# A nanobody against a Marinifilaceae pyrophosphokinase

An arginine sits at the heart of this site, beside a largely hydrophobic pocket, and the nanobody's CDR3 loop wraps around it. The target is 2-amino-4-hydroxy-6-hydroxymethyldihydropteridine pyrophosphokinase from Marinifilaceae. Binding has not been measured; every structure and outcome here is a computed prediction.

Target sequence: MAKVIFLIGGNLGDREQILKDSANYLEKDIGKVNQCSSIYETEPWGFEHELNFLNQVLAIETKLSPLEVLERTQSIEKIMGRIRKKNRYSERTIDIDILFYDSQIYHSDHLEIPHPRIQERMFALMPMNEILPDLVHPILNKTINELFNECQDKLEVKRFV

Starting nanobody: QVQLQESGGGLVQPGGSLRLSCSASGSIFSIGNMGWYRQALGKQRELVANIIGGYGNYYIDSVKGRFTISRDNAKNMVYLQMNSLKPEDTAVYFCNAMVDGPPKSLGYRRYWGQGTQVTVSS

Predicted complex (target, then binder):
């Protein structure tokens, strides 16, 4: 069994229900959800008319390999209405990102674990810090709490209530 | 678009040294991480070293202490100093640059150079 950490997020439609549905699909297709952060809200990027993003971190135990996990997340995104492959490609109902797979360092043309941008975004670090503050990043050799405290991302992230 | 050009490869004796260079051009303002990968004949491309801005440098175990990655931001250059070279370091070495994806997501794209051959043999 491996422990996989996901970030799920979206800014379209009934965002809270979409996160709940995503978690249910992940549990059905990938493995048992052992930990679930609060939902966090991020202010809009720049000058735009879109809804704020909601993000949530899930910890899931699985028997699937990293590539099998990736394939399942892509399938779930498609099912949940990832809108465009070939037209005006600009909007998605849900994003599912793989942040960690145990303490593995995995690099292929299609998948990079740990996700190379975790340390750069407060919307990933804040929910991770809530449930996994002591998790050690195997490349950066810092805990999530240390990365959270060092993060330079100026976008405001608040617990969604 | 980012374009990458590697140089500095060649043939060297075991125990020798080489310095690889990579220049970046195009939309260089959007480059986040840069690094080096290598691909030996018949093998998959593997990470060698990355510069992870603000967090230091990462090296795979087989090159730690022998290879040093560095970046000159003013010139948009990244370098790989390779010392104490071994026959198993023989590969095509590729420069790589990461560019961030759309806002509010963790998306990213990696751009690659054409590669430069490094051959270590007596």
């Amino acid at each position: 069994m491996a422990k996989v950490i996901f970030l799920i997020g979206g800014n379209l439609g009934d965002r809270e229900q979409i996160l709940k549905d995503s978690a249910n699909y992940l549990e059905k297709d990938i493995g048992k959800v052992n930990q679930c952060s609060s939902i966090y809200e991020t202010e809009p990027w720049g000058f735009e008319h879109e809804l704020n993003f909601l993000n949530q971190v899930l910890a899931i135990e699985t028997k699937l390999s990293p590539l099998e996990v990736l394939e399942r997340t892509q399938s779930i995104e498609k099912i949940m209405g990832r809108i465009r492959k070939k037209n005006r490609y600009s909007e998605r109902t849900i994003d599912i990102d793989i942040l960690f797979y145990d303490s593995q360092i995995y690099h292929s043309d299609h998948l990079e674990i740990p996700h190379p941008r975790i340390q750069e975004r407060m919307f990933a670090l804040m929910p991770m810090n809530e449930i996994l503050p002591d998790l050690v990043h195997p490349i950066l050799n810092k805990t999530i709490n240390e990365l959270f405290n060092e993060c330079q991302d100026k976008l405001e992230v608040k617990r969604f209530v | 678009q980012v374009q990458l050009q590697e140089s500095g490869g060649g043939l060297v004796q075991p125990g020798g040294s080489l310095r690889l260079s990579c220049s970046a051009s195009g939309s260089i303002f959007s480059i986040g991480n840069m690094g080096w990968y290598r691909q030996a004949l018949g093998k998959q491309r593997e990470l060698v070293a990355n510069i992870i801005g603000g967090y230091g440098n990462y090296y795979i175990d087989s090159v730690k202490g022998r290879f040093t990655i560095s970046r000159d931001n003013a010139k948009n250059m990244v370098y790989l100093q390779m010392n104490s070279l071994k026959p198993e370091d023989t590969a095509v070495y590729f420069c790589n640059a990461m560019v961030d994806g759309p806002p509010k997501s963790l998306g990213y794209r990696r751009y690659w150079g054409q590669g430069t051959q490094v051959t270590v043999s007596s």

Numbering is sequential along each chain, with no antibody scheme. The central arginine is target Arg117. Edited residues always belong to the binder, and the partners they touch to the target.

## CDR3 and the CDR2 flank

Trial 1 puts proline in place of Tyr58, phenylalanine in place of Gly101 and arginine in place of Lys104. Tyr58 rests on Ile105 and Ile139, Gly101 grazes Arg117, and Lys104 lies along Thr42 to Trp45. The variant ranks far lower than the start, with no reliable pose to explain why.

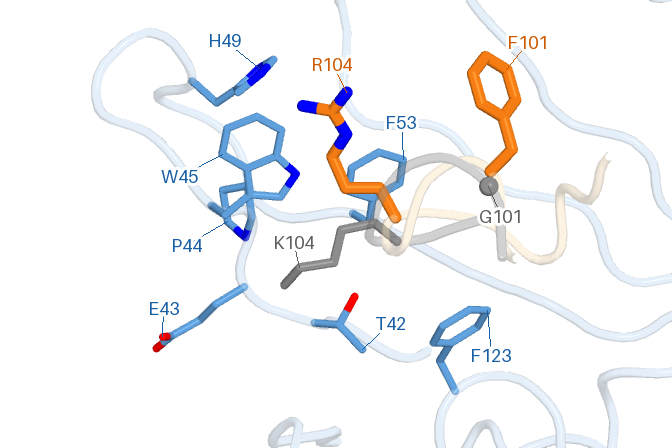
Arginine in place of Lys104 and phenylalanine in place of Gly101 near target Trp45, with old side chains gray, new ones orange and target residues blue. Each close-up shows one of several predicted models, with close polar atoms joined by dashes; some don't hold up in repeat predictions, and the text doesn't count them.

Trial 2 tries leucine in place of Ile52, which touches Leu140, and phenylalanine in place of Leu106, which occupies the pocket lined by Leu7, Asp97, His115 and Phe123. It ranks far lower. No convincing pose emerges, though the ring may fit the pocket poorly.

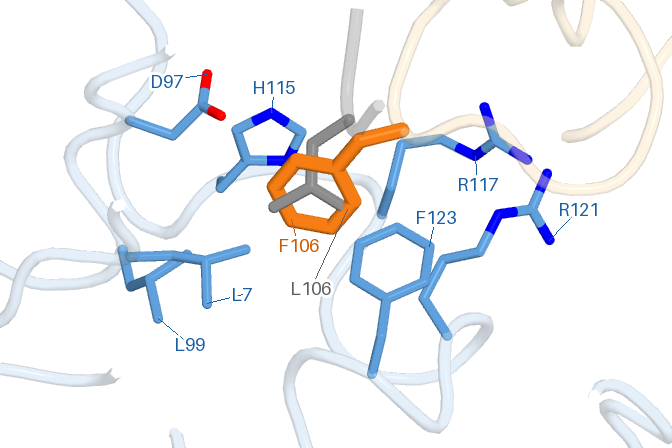
Phenylalanine in place of Leu106, among target Leu7, His115 and Phe123.

Trial 3 has threonine in place of Ser105, whose backbone hydrogen-bonds to Arg117. This ranks higher and becomes the best design so far. The bond persists, and binder Tyr37 and Tyr108 gain hydrogen bonds to Glu112. The branched side chain may steady the loop.

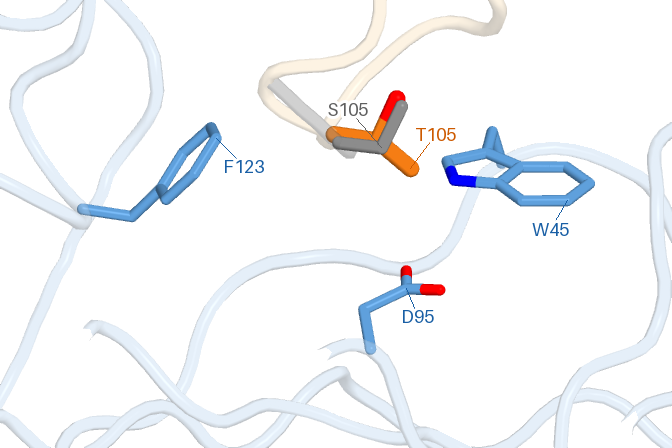
Threonine in place of Ser105, near target Trp45, Asp95 and Phe123.

## The pocket and its surroundings

Trial 4 combines glycine in place of Tyr58, serine in place of Asp100 and isoleucine in place of Leu106. The old residues respectively cover Ile105 and Ile139, form salt bridges with Arg117 and Arg121, and fill the pocket. The result ranks far lower than the best design so far. Its pose is uncertain, and losing the ring, losing the charge or moving the branch could each contribute.

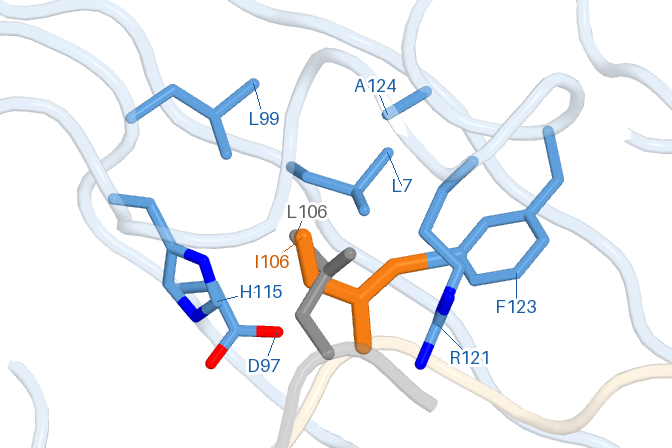
Isoleucine in place of Leu106, among target Leu7, His115 and Phe123.

Trial 5 pairs glutamate in place of Asp100, the partner of those arginines, with phenylalanine in place of Leu106 in the pocket. It ranks far lower. Glu100 bridges only to Arg117, while Phe106 touches more of the pocket but loses the backbone hydrogen bond to His115. The larger side chains may displace the loop.

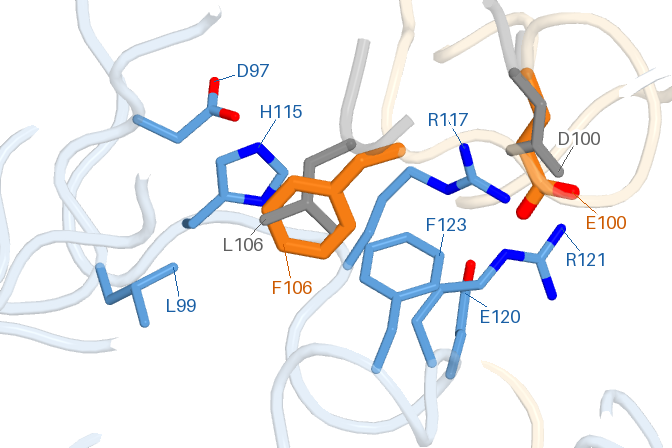
Phenylalanine in place of Leu106 and glutamate in place of Asp100, near target His115, Arg117 and Arg121.

Trial 6 sets lysine in place of Ile52, which leans on Leu140. With this edit alone, the design ranks far lower and has no dependable pose. A charge probably suits this hydrophobic patch badly.

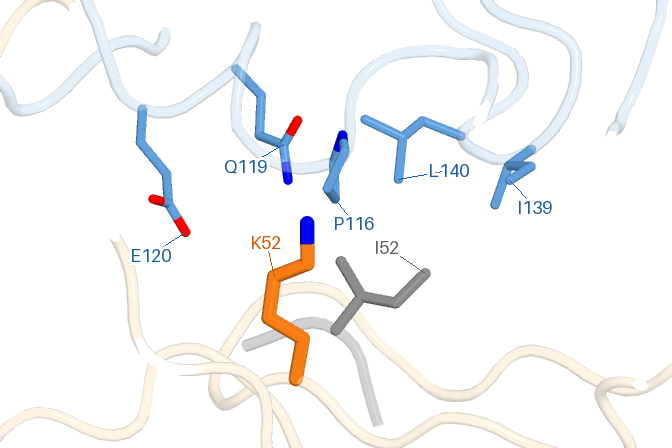
Lysine in place of Ile52, overlaid on the earlier pose near target Ile139 and Leu140.

## The Trp45 edge and the CDR3 tip

Trial 7 introduces phenylalanine in place of Asn50, valine in place of Lys104 and arginine in place of Tyr108. Asn50 brushes His107, Lys104 bonds to the backbone of Glu43 and Pro44, and Tyr108 covers Glu112 and His115 to Arg117. The combination ranks far lower and cannot be placed reliably. Repulsion between the new arginine and target Arg117 is one possible cause.

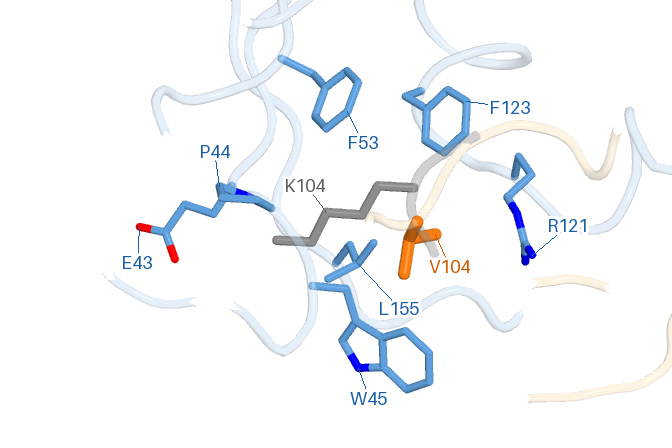
Valine in place of Lys104, near target Glu43, Pro44 and Trp45.

Trial 8 uses serine in place of Lys104, which lies against Trp45, and proline in place of Leu106, the pocket residue. This variant ranks far lower. Its pose is unresolved, but proline lacks a backbone NH and could disrupt the bond to His115.

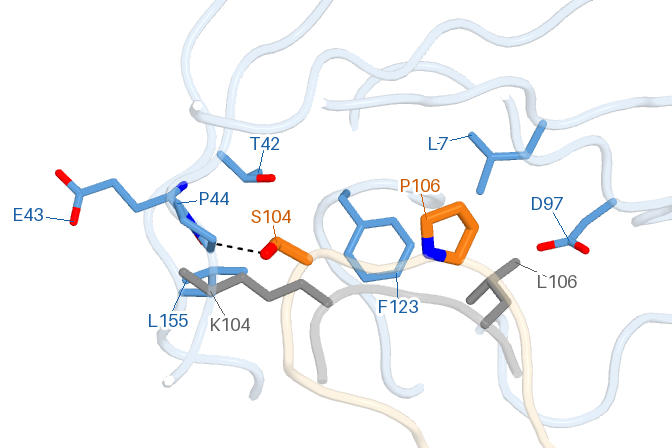
Proline in place of Leu106 and serine in place of Lys104, near target Leu7, Pro44 and Phe123.

Trial 9 puts phenylalanine in place of both Pro103, which touches Trp45 and Tyr89, and Tyr108, which hydrogen-bonds to Glu112. The pair ranks far lower. Phe103 meets Ser90 instead, and Phe108, lacking the hydroxyl, keeps only His115 and Pro116. Either loss could matter.

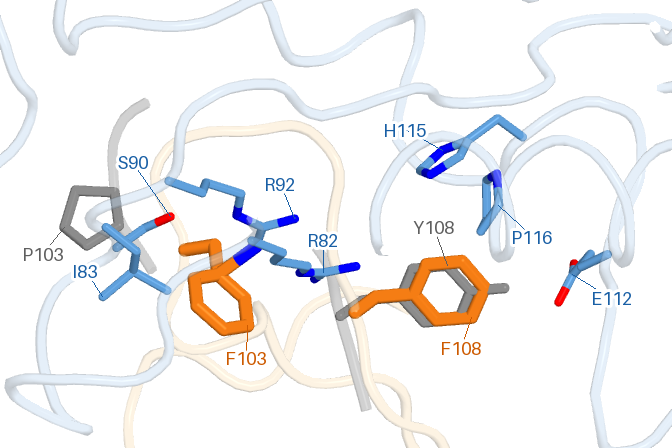
Phenylalanine in place of Tyr108 and Pro103, near target Ser90, Glu112 and His115.

Trial 10 brings histidine in place of Lys104, which runs along Glu43 to Trp45, and methionine in place of Leu106 in the pocket. It ranks higher, and both edits are carried forward. His104 lies against Trp45 and Phe53. Met106 keeps the His115 bond and also reaches Ile118 and Ala124. The binder backbone at 101 to 103 gains bonds to Arg121, while Thr105 loses its bond to Arg117. Flexible methionine may fill the pocket without straining the loop, though neither edit is isolated here.

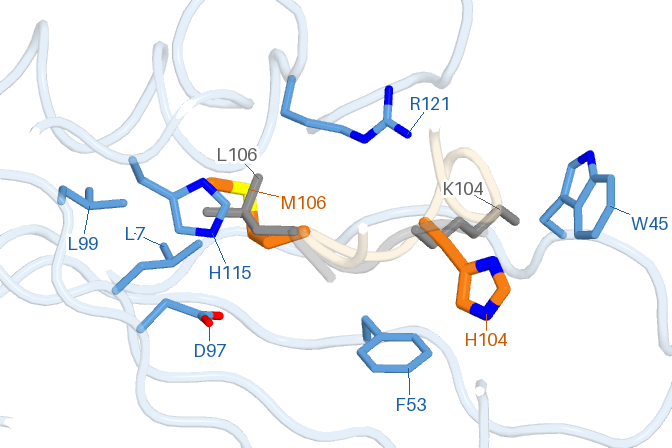
Methionine in place of Leu106 and histidine in place of Lys104, near target Leu7, Trp45 and Phe53.

## The Leu140 patch

Trial 11 places glycine in place of Tyr55, which touches Leu140 and Leu147 and bonds to the backbone of Gln119. The design ranks lower. Glycine makes no lasting contact, and a new backbone bond from binder Gly53 to Gln119 apparently cannot replace the ring's packing.

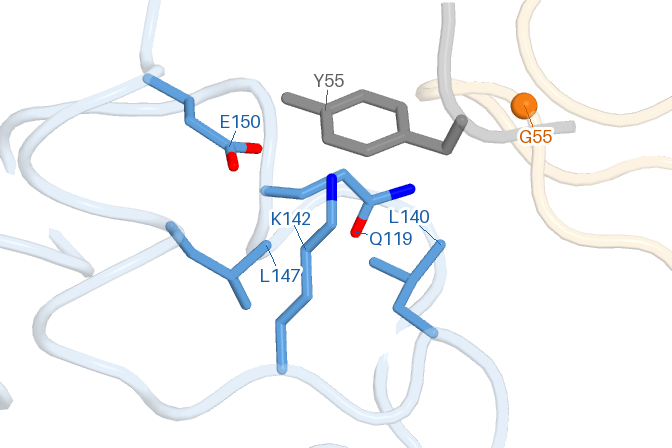
Glycine in place of Tyr55, near target Gln119, Leu140 and Leu147.

Trial 12 has arginine in place of Asn33, tyrosine in place of Ile52 and valine in place of Gly54. Of these, only Ile52 has a steady partner, Leu140. The variant ranks higher, so all three edits stay. Arg33 forms a salt bridge with Glu112, Tyr52 spans Ile139 and Leu140, and Val54 makes no stable contact. Charge pairing and broader hydrophobic cover are both plausible contributors.

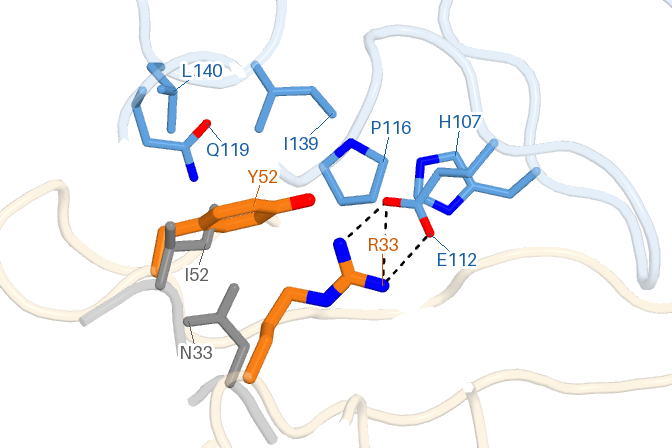
Tyrosine in place of Ile52 and arginine in place of Asn33, near target Glu112, Ile139 and Leu140.

## The loop around Arg117 and Arg121

Trial 13 tries methionine in place of Tyr58, valine in place of Pro103 and tryptophan in place of Gly107. Tyr58 covers Ile105 and Ile139, while the backbones of Pro103 and Gly107 bond to Arg121 and Arg117 respectively. It ranks far lower. Both bonds disappear, Met58 only skims Ile139, and Trp107 finds no steady partner. Proline and glycine may be needed to shape this turn.

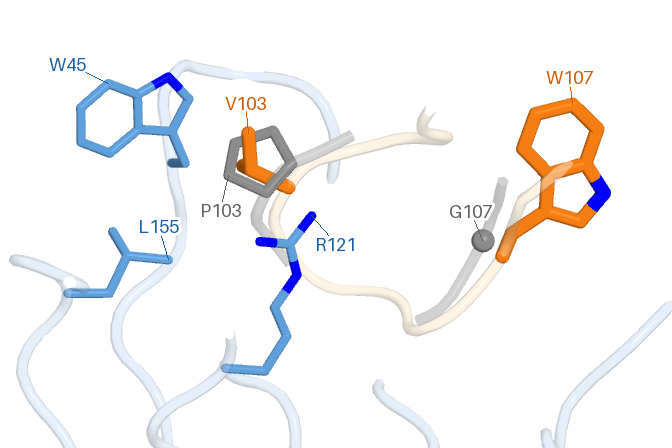
Valine in place of Pro103 and tryptophan in place of Gly107, with target Trp45, Arg121 and Leu155.

Trial 14 puts arginine in place of Thr105, whose backbone now bonds to Arg121. The ranking is essentially unchanged, and threonine stays. Arg105 keeps that bond, touches Phe53 and forms a salt bridge with Asp95, but binder Pro102 loses its bond to Arg121, perhaps offsetting the gains.

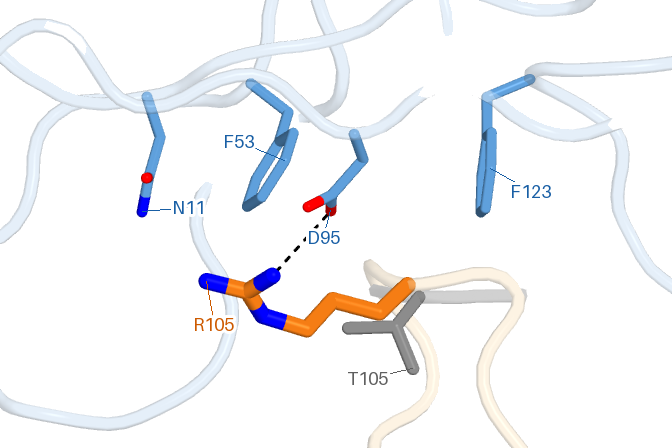
Arginine in place of Thr105, near target Phe53 and Asp95.

Trial 15 combines asparagine in place of Tyr52, phenylalanine in place of Tyr58 and serine in place of Met106. The tyrosines cover Ile105, Ile139 and Leu140, and the methionine fills the pocket. The result ranks far lower, without a trustworthy pose. Small polar residues at 52 and 106 probably leave hydrophobic surface uncovered.

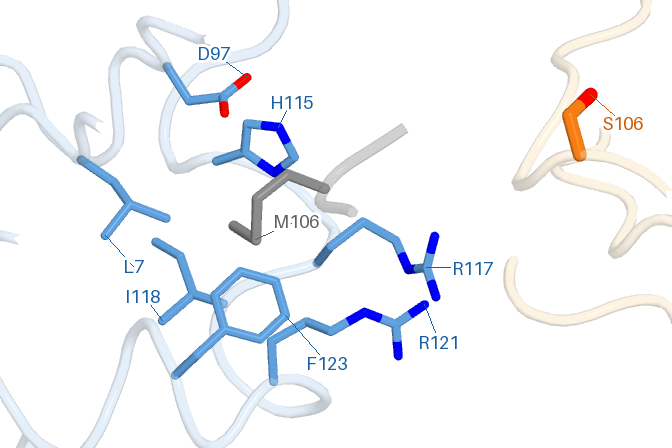
Serine in place of Met106, overlaid on the earlier pose among target Leu7, Ile118 and Phe123.

## The Glu112 strand and the rims of the site

Trial 16 sets phenylalanine in place of Arg110, which pairs with Glu112 and bonds to the backbone of Ser108 and Asp109. This ranks far lower. The ring lies along Asp109 to Glu112, the pose shifts, and binder Tyr37 and Leu47 lose His107. The arginine's polar contacts likely hold the nanobody in register.

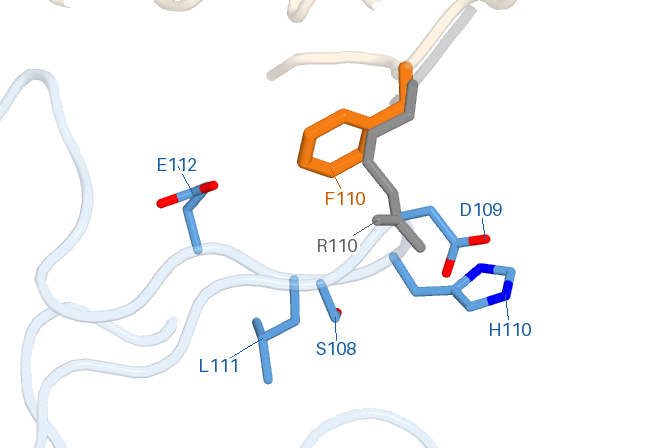
Phenylalanine in place of Arg110 near target Asp109 and Glu112, with the old binder overlaid on the new pose.

Trial 17 introduces aspartate in place of Asn50, arginine in place of Tyr58 and asparagine in place of Gly101. Tyr58 sits on Ile105 and Ile139, Asn50 grazes His107, and Gly101 brushes Arg117 and Arg121. The variant ranks far lower and yields no clear pose. A charge facing two isoleucines may be part of the cause.

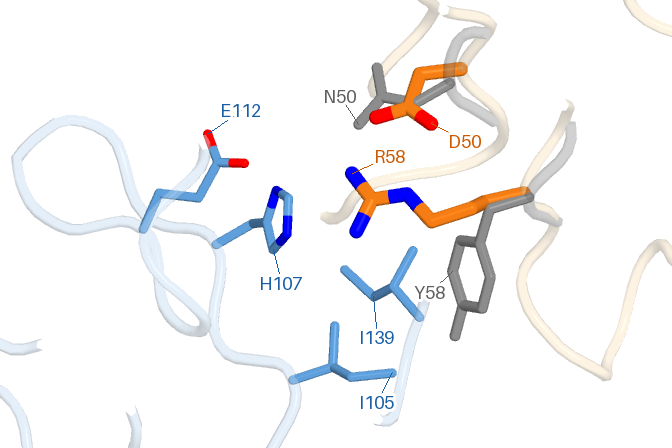
Arginine in place of Tyr58 and aspartate in place of Asn50, overlaid on the earlier pose near target Ile105, His107 and Ile139.

Trial 18 pairs tryptophan in place of Tyr58, on those same isoleucines, with lysine in place of His104, which touches Phe53. It ranks lower than the best design so far. Trp58 keeps both partners, and Lys104 trades Phe53 for Pro44, Trp45 and Leu155. These contacts do not clearly explain the drop.

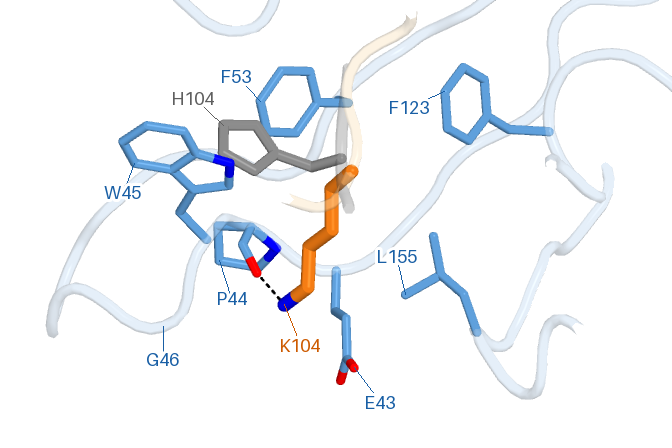
Lysine in place of His104, near target Pro44, Trp45 and Phe53.

## The whole interface

The best design overall comes from trial 12 and ranks far higher than the start, with a confidently predicted interface. Its new residues are Arg33, Tyr52, Val54, His104, Thr105 and Met106.

Final nanobody: QVQLQESGGGLVQPGGSLRLSCSASGSIFSIGRMGWYRQALGKQRELVANIYGVYGNYYIDSVKGRFTISRDNAKNMVYLQMNSLKPEDTAVYFCNAMVDGPPHTMGYRRYWGQGTQVTVSS

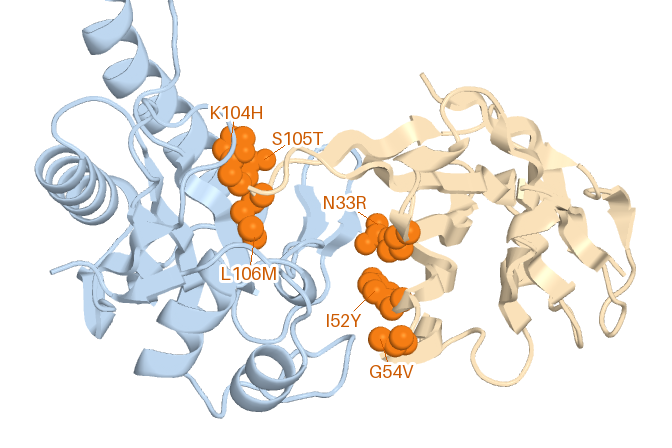
The final complex, with the target pale blue, the binder pale orange and side chains that differ from the start as orange spheres.

The predictions favor a flexible hydrophobic side chain at binder position 106 that fills the pocket while its backbone bonds to target His115. Methionine does so, with histidine at 104 against target Phe53. Phenylalanine, isoleucine, proline and serine at 106 appear only in far lower-ranking designs, though always alongside other edits. The favored loop keeps Asp100, Pro103, Gly107 and Tyr108 around target Arg117 and Arg121, and accepts threonine or arginine at 105.

On one flank, the predictions favor tyrosines at binder 52, 55 and 58 over target Ile105, Ile139, Leu140 and Leu147. On the other, they favor arginines at binder 33 and 110 facing target Glu112. The clearest things to avoid, each shown by a single edit, are lysine at 52, glycine at 55 and phenylalanine at 110.